# Minibinder variants against a BD-FAE-like domain-containing protein

The target is a BD-FAE-like domain-containing protein from Pseudomonadota, and the sequence here may cover just one domain. Its binding site combines a helical face, bearing both hydrophobic and charged side chains, with neighboring loops and a few strand residues.

Target sequence: MTTPYKGMDAALLEAEYNLRARRGSDFEDLVERWLERSATQRNSPGAKVDLAYGAGVREKLDWFSGSEPDGPALIFIHGGYWQRGDKSMYSFVTESFVEHGVSVAVINYNLTPSVRMPQIPPQIQKAVSWVWQNAPDLGFARDKLFISGHSAGGHLTARMMATDWPSVDASLPADLVRGGIPISGLYELEPLVHTSINEGPQMDIAEARAESPCNIPPVTNAPQLVAVGGGETAEFLRQSDDYSNQYRTDERIMERFDVRKDDHFDELETLARPDSLFFEKCMQLITV

Starting minibinder, 64 residues: RSHEELQRKMYEEVLKAEPVQKISELSYAYKVEVDGKTYIVAVVVEDVGGKQKIIEIDIMFIAI

Predicted starting complex, target first:
């Protein structure tokens, strides 16, 4: 048994972070629905599937052109606790954005244990850099690039808000990313070390701390919409509360937002509805 | 390692199955059962000598 974290023992941490186990028998129906809607979206006229941002098999993204020429673009980073997930199951979230003039890139990245956790943020940086550098060919305004992600992808979104882009490549502007929408992100990774979630990442405490956004501050004042389902576990709610409060300043907007009473998964279906308050909040950030 | 064994078992199950979705020209989703658990996996193939060869299997979801 590892040492408890913030007064929680290993069993409680497992219950708070193992969200698949909390979802009932309708989870398979939800997965099938996501796959079907995403297949439809990938077959739409504006979709370009499997654009390579690097040489690796998972260094691919799908591009969904927005309805407005030279409109904004959003990069969407999937979840799966850095050890599962694929871009092909998340294309359904792009429909509402595309219809409202926002282009969307849905990216893949290498997964643990095939890579280590520190290898993932640089790979996301490579994808983000590629999208920005290819803006003329993709047809979006490269001064209007935004990042969003769900769960582990929310963690990676926060890591991108903390990226010194000129350090990645001297030609990249410091304000490359104009805003972020981390959804049910993980900003403090240490509690995960004590759970079965760590079977893929195999982090020790030092690596978990080093990869935690709570130790890696945003580098610009780009605004963030820090979203989490209002019906999620106390730990997921706390993670978003703490992240938004930690980095809010007079100059940096960190808007904390509850997605209805949604659980960890229903919140993405809410995002996909153009009449939802969540979608409206996202559009307000993107069109500021 | 247990992850390597899971990958091998998934590979074996994919070879016996039909895809549940074509994702792209060389990528497919499969539903497979390994050790009492049901997985949805993304499978990438490449053409080698006129035959498709699996070069990547990644878990998309674990269903029960």
């Amino acid at each position: 048994m590892t040492t408890p974290y913030k007064g929680m023992d290993a069993a409680l941490l497992e219950a708070e972070y193992n969200l698949r186990a909390r979802r009932g028998s309708d989870f398979e129906d939800l997965v099938e629905r996501w796959l079907e809607r995403s297949a439809t979206q990938r077959n739409s006229p504006g979709a370009k599937v499997d654009l390579a941002y690097g040489a690796g098999v998972r260094e691919k993204l799908d591009w969904f052109s927005g309805s407005e020429p030279d409109g904004p673009a959003l990069i969407f980073i999937h979840g799966g606790y850095w050890q599962r997930g694929d871009k092909s199951m998340y294309s359904f979230v792009t429909e509402s954005f595309v219809e409202h003039g926002v282009s969307v890139a849905v990216i893949n990245y290498n997964l643990t244990p095939s890579v280590r956790m520190p290898q993932i943020p640089p790979q996301i940086q490579k994808a983000v850099s590629w999208v920005w550098q290819n803006a003329p060919d993709l047809g979006f305004a490269r001064d209007k690039l935004f990042i969003s992600g769900h769960s582990a992808g929310g963690h990676l979104t926060a890591r991108m808000m903390a990226t010194d882009w000129p350090s990645v490549d001297a030609s990249l502007p410091a304000d490359l990313v104009r805003g972020g929408i981390p959804i049910s992100g993980l900003y403090e990774l240490e509690p995960l070390v004590h759970t079965s979630i760590n079977e893929g990442p195999q982090m020790d405490i030092a690596e978990a701390r080093a990869e935690s956004p709570c130790n890696i501050p945003p580098v610009t004042n780009a605004p963030q919409l820090v979203a989490v389902g209002g019906g999620e576990t106390a730990e997921f709610l706390r993670q978003s509360d703490d992240y938004s409060n930690q980095y809010r300043t007079d100059e940096r907007i960190m808007e904390r937002f509850d997605v209805r009473k949604d659980d960890h998964f229903d919140e993405l279906e809410t995002l996909a509805r153009p009449d939802s308050l969540f979608f409206e909040k996202c559009m307000q950030l993107i069109t500021v | 390692r247990s992850h390597e064994e899971l990958q091998r078992k998934m590979y074996e199950e994919v070879l016996k199955a039909e895809p549940v979705q074509k994702i792209s020209e060389l990528s497919y989703a499969y539903k497979v059962e390994v050790d009492g658990k049901t997985y949805i996996v993304a499978v990438v193939v490449e053409d080698v000598g006129g035959k498709q060869k699996i070069i990547e299997i990644d878990i998309m979801f674990i269903a029960i």

The binder meets this site mainly through four strands. The effects on binding described here are plausible, but they and the structures are computed, not measured. Each candidate is made from and compared with the parent, the best design so far.

## 1. Position 61

The predicted effect of F to R at position 61 is a large reduction in binding. In the parent, F61 on strand 4 sits among target F27, V31, W34 and M89. With arginine, the binder cannot be placed reliably, probably because a charged group suits this hydrophobic patch poorly.

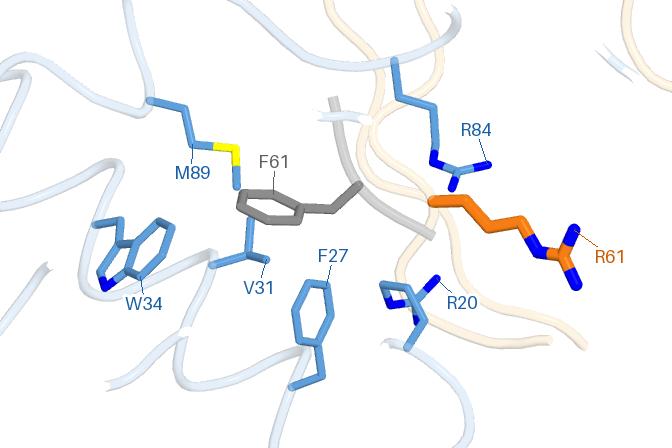
F to R at position 61, with the old side chain gray, the new one orange, and target residues including F27, V31, W34 and M89 blue. Each close-up shows one of several predicted models, with close polar atoms joined by dashes; the text counts only contacts that most of the models share.

## 2. Position 1

Per the model, R to K at position 1 probably leaves recognition of the target intact. The terminal arginine only grazes target Q202, and lysine finds no lasting partner, so little seems to depend on this residue. The parent stays.

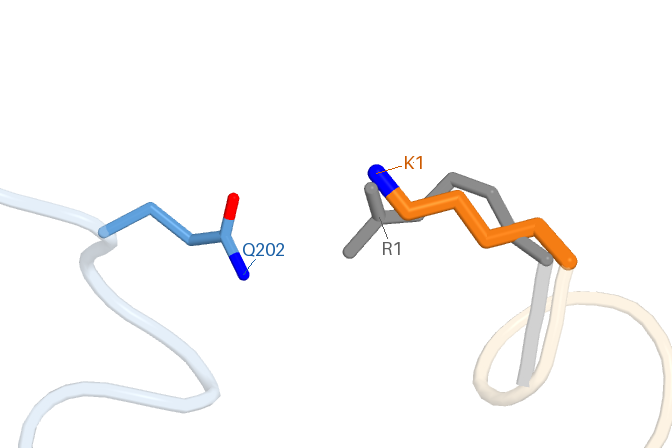
R to K at position 1, with target Q202.

## 3. Position 23

The candidate with I to Q at position 23 is expected to bind about as strongly as the parent. Both residues, on strand 1, touch target S88 and make a backbone hydrogen bond to target R42. Glutamine adds a hydrogen bond to S88, but binder Q21 loses its own to R42, which may offset it. Binder K31 also switches its salt bridge from target E28 to E32. The mutation is not kept.

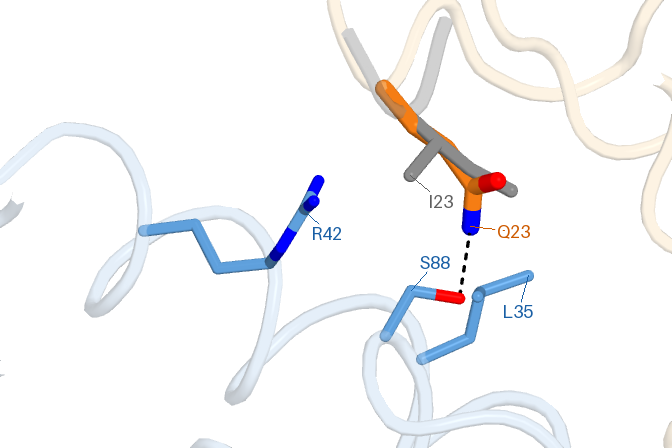
I to Q at position 23, with target L35, R42 and S88.

## 4. Positions 21 and 61

Checked in silico, Q to V at position 21 with F to K at position 61 looks like a major downgrade. The parent's Q21 touches target A39 and hydrogen bonds to target R42 and the L35 backbone. Valine's side chain cannot form those bonds, and lysine brings charge to the hydrophobic patch. No dependable pose emerges, and either mutation could be responsible.

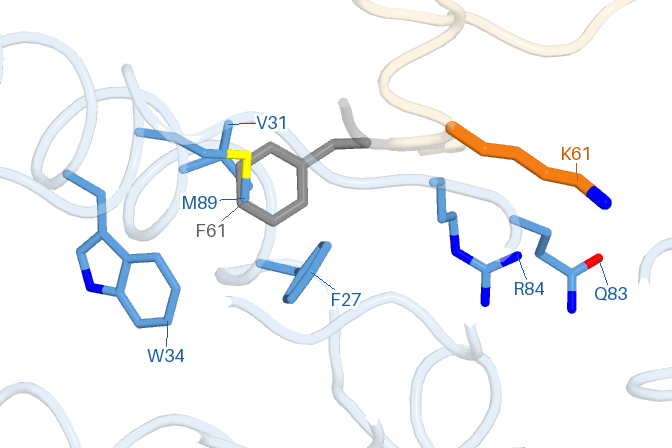
F to K at position 61, laid onto the parent's pose, with target F27, V31, W34 and M89.

## 5. Position 44

Judged against the parent, the predicted effect of V to F at position 44 is an improvement in binding. Valine on strand 3 reaches only target V57, whereas phenylalanine also lies against target R58, presumably covering more of that loop. Binder I55 gains contact with V57 too, while binder F61 trades target W34 and M89 for R20. This candidate becomes the parent.

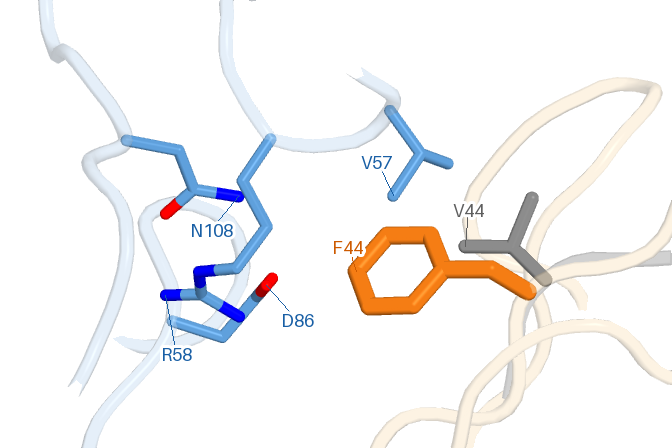
V to F at position 44, with target V57, R58, D86 and N108.

## 6. Position 56

Per the model, E to I at position 56 probably impairs recognition severely. The parent's E56 on strand 4 rests against target V57, but the candidate has no reliable pose. Isoleucine might seem a natural partner for valine, so the contacts do not explain this. The position may prefer a polar, flexible side chain.

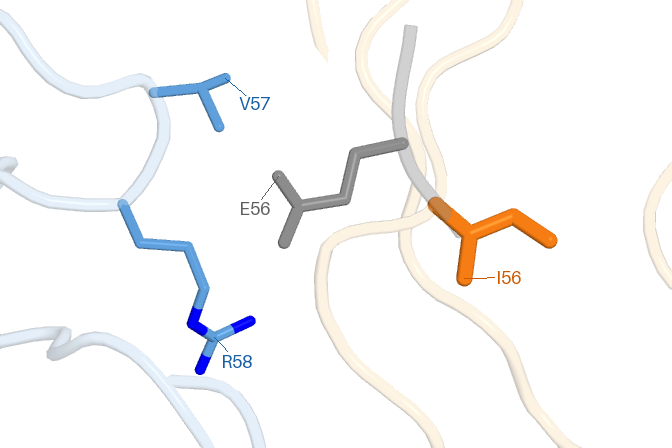
E to I at position 56, laid onto the parent's pose, with target V57 and R58.

## 7. Position 58

The candidate with D to P at position 58 is predicted to bind far less strongly. Binder D58 forms a salt bridge with target R58 and touches target L111, while proline yields no convincing complex. It removes the charge and probably also distorts strand 4, whose backbone pairs with target G85.

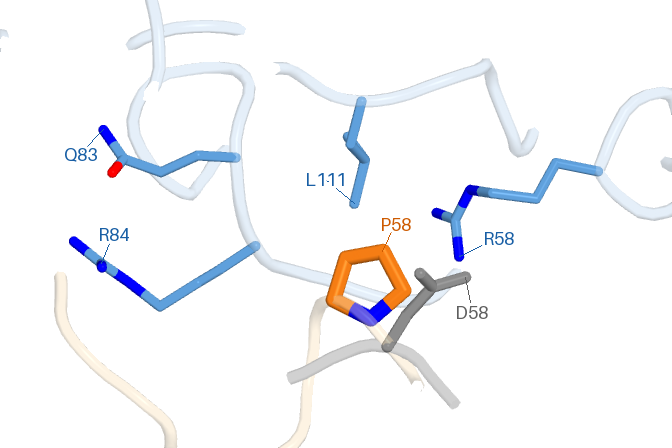
D to P at position 58, with target R58, R84 and L111.

## 8. Position 44

In silico, F to G at position 44 looks like a steep downgrade. The ring's contacts with target V57 and R58 vanish, and binder D58 loses touch with target L111. Glycine likely leaves a gap and may loosen the strand as well. The parent keeps F44.

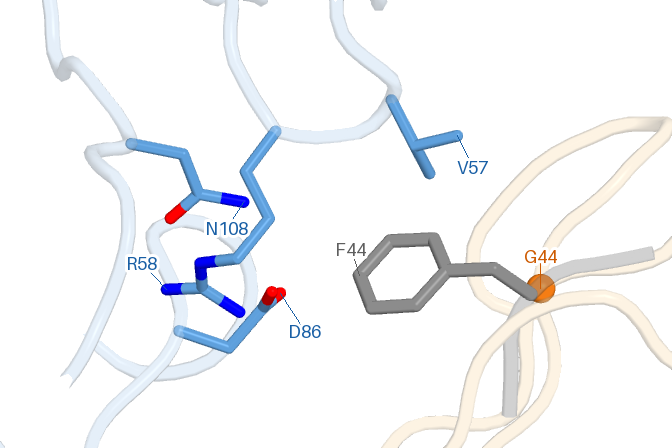
F to G at position 44, with target V57, R58, D86 and N108.

## 9. Positions 23 and 24

The computed effect of I to W at position 23 with S to D at position 24 is a large reduction in binding. In the parent, I23 lies against target S88 and S24 hydrogen bonds to target D50. The candidate cannot be positioned with confidence. Aspartate may repel D50 and tryptophan may be too bulky, but the two effects are not separated.

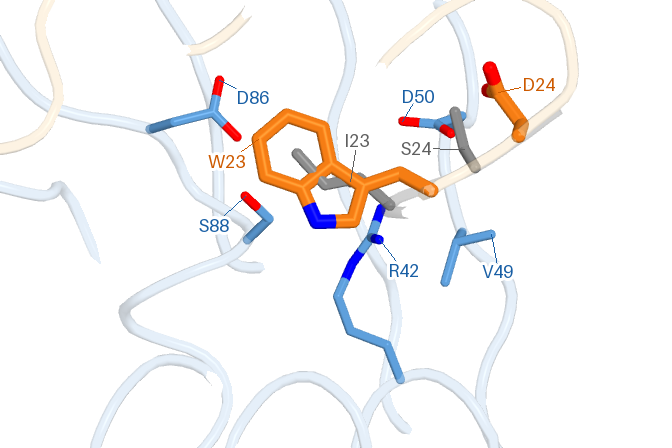
I to W at position 23 and S to D at position 24, with target R42, D50 and S88.

## 10. Position 64

Per the model, I to N at position 64 probably enhances recognition. The terminal isoleucine has no stable partner, whereas asparagine makes a backbone hydrogen bond to target R20. Binder F61 moves from target R20 back to M89, and binder I23 loses its bond to target R42. Since the new bond uses the backbone, the benefit may be indirect, with a polar residue better suiting the chain end. This candidate becomes the parent.

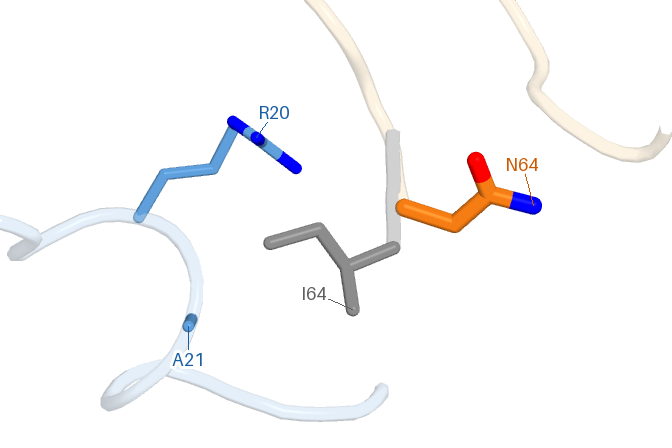
I to N at position 64, with target R20 and A21.

## 11. Position 29

The candidate with A to M at position 29 is expected to bind less strongly. Alanine on strand 2 makes no consistent contact, and methionine reaches target L35. Although binder A63 gains a backbone bond to target R20, binder Q21 loses its hydrogen bonds to target L35 and R42, and binder K31 its salt bridge to target E32. The added bulk appears to displace more useful interactions, so A29 stays.

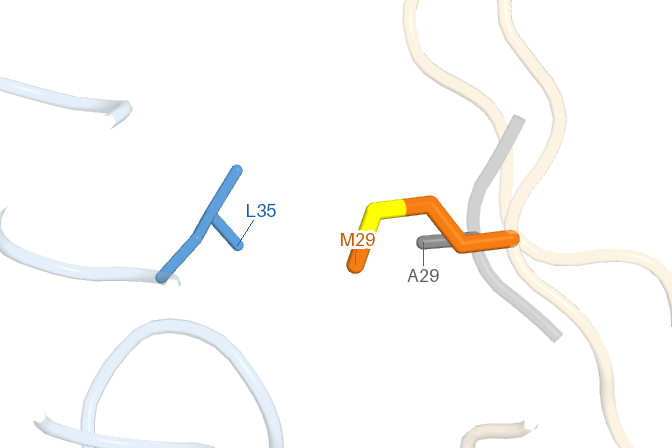
A to M at position 29, with target L35.

## 12. Position 61

Checked in silico, F to Y at position 61 looks like a wash. Tyrosine retains contact with target F27, V31 and M89, though not W34. Set beside the arginine result, this suggests that the patch wants a ring and tolerates a hydroxyl. The parent keeps F61.

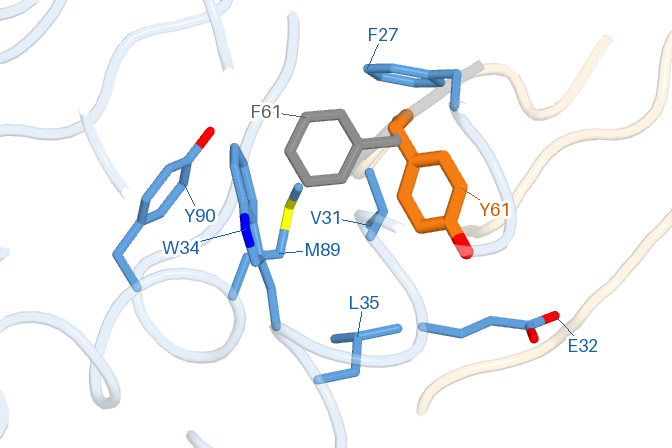
F to Y at position 61, with target F27, V31, W34 and M89.

## 13. Position 3

The predicted effect of H to F at position 3 on binding is neutral. Either ring, projecting from the binder's helix, leans on target P113, so histidine's polar atoms seem unimportant here. The parent is unchanged.

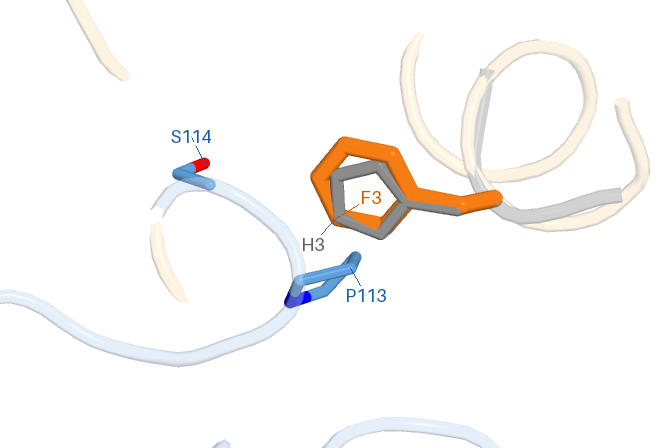
H to F at position 3, with target P113 and S114.

## 14. Positions 40 and 56

Per the model, I to Y at position 40 with E to Q at position 56 probably enhances recognition. Binder I40 only brushes target V31, while tyrosine lies across target V31, E32 and L35 and hydrogen bonds to E32. Binder Q56 keeps glutamate's contact with target V57 but not R58.

Elsewhere, binder I23 regains its bond to target R42. Target E28 gains a hydrogen bond from binder T38, along with a nearby like charge from binder E33. Tyrosine's contacts offer a plausible explanation, but neither mutation is tested alone. Both pass into the new parent.

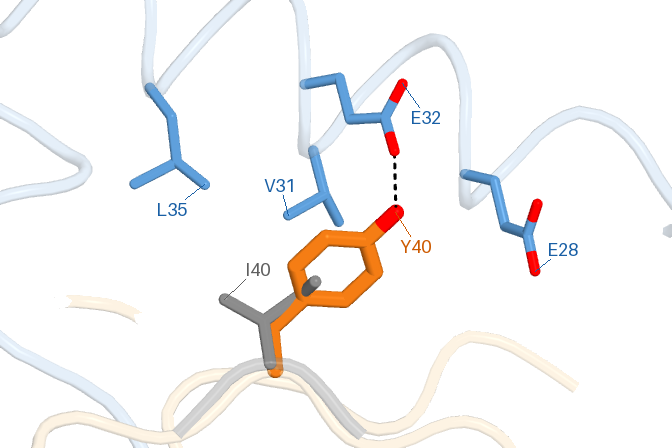
I to Y at position 40, with target E28, V31, E32 and L35.

## 15. Position 23

The candidate with I to V at position 23 is predicted to bind about as strongly as the parent. Valine still touches target S88, without the backbone bond to target R42. Binder Y40 shifts from target L35 to E28, and binder A29 picks up L35. These small exchanges seem to balance, and I23 stays.

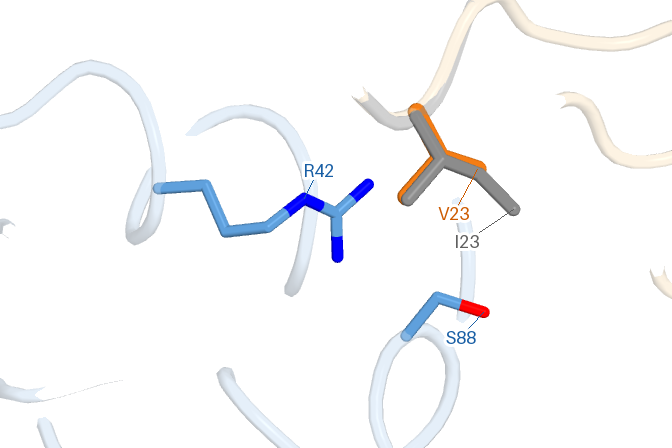
I to V at position 23, with target R42 and S88.

## 16. Positions 23 and 40

In silico, I to L at position 23 with Y to R at position 40 looks like a large downgrade. Leucine loses the bond to target R42 and merely skims S88. Arginine gives up target V31 and E32, touching L35 and M89. The binder shifts, gaining some contacts but separating its H3 from target P113 and its Q21 from target L35 and A39. Either mutation could drive this, and neither is kept.

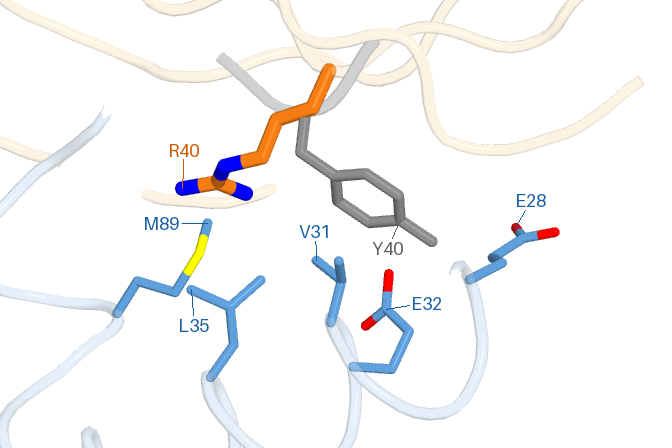
Y to R at position 40, with target V31, E32, L35 and M89.

## The final design and what the target favors

Candidate 14 is the best overall, with a confidently modelled interface and far better predicted binding than the start. It carries Y40, F44, Q56 and N64, although N64 no longer shows its bond to target R20.

Final sequence: RSHEELQRKMYEEVLKAEPVQKISELSYAYKVEVDGKTYYVAVFVEDVGGKQKIIQIDIMFIAN

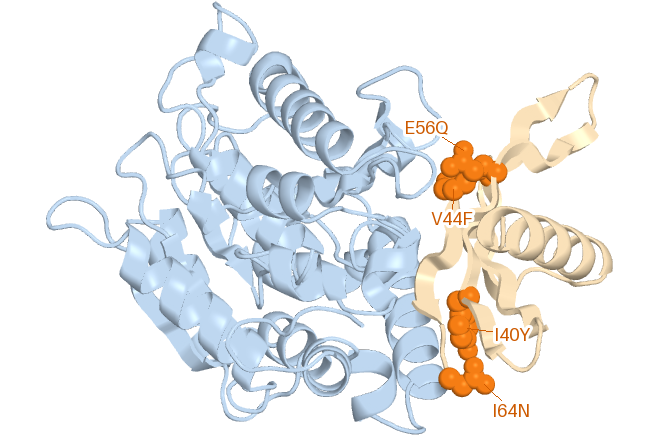
The final complex, with the target pale blue, the binder pale orange, and side chains that differ from the start as orange spheres.

The predictions favor a binder whose strand 4 pairs with the backbone of target G85 through positions 59 and 60. On either side, they favor an aspartate at 58 facing target R58, and F or Y at 61 against target F27, V31 and M89. A large hydrophobic side chain at 44 suits the target's V57 loop, and Y40 on the helical face is favored together with polar Q56. Binder Q21, S24 and K31 supply surrounding polar contacts, while positions 1, 3 and 23 tolerate modest changes.

The predictions argue against positive charge at 61, proline at 58, glycine at 44, isoleucine at 56 and extra bulk at 29. They also disfavor W23 with D24 and L23 with R40, each judged only as a pair.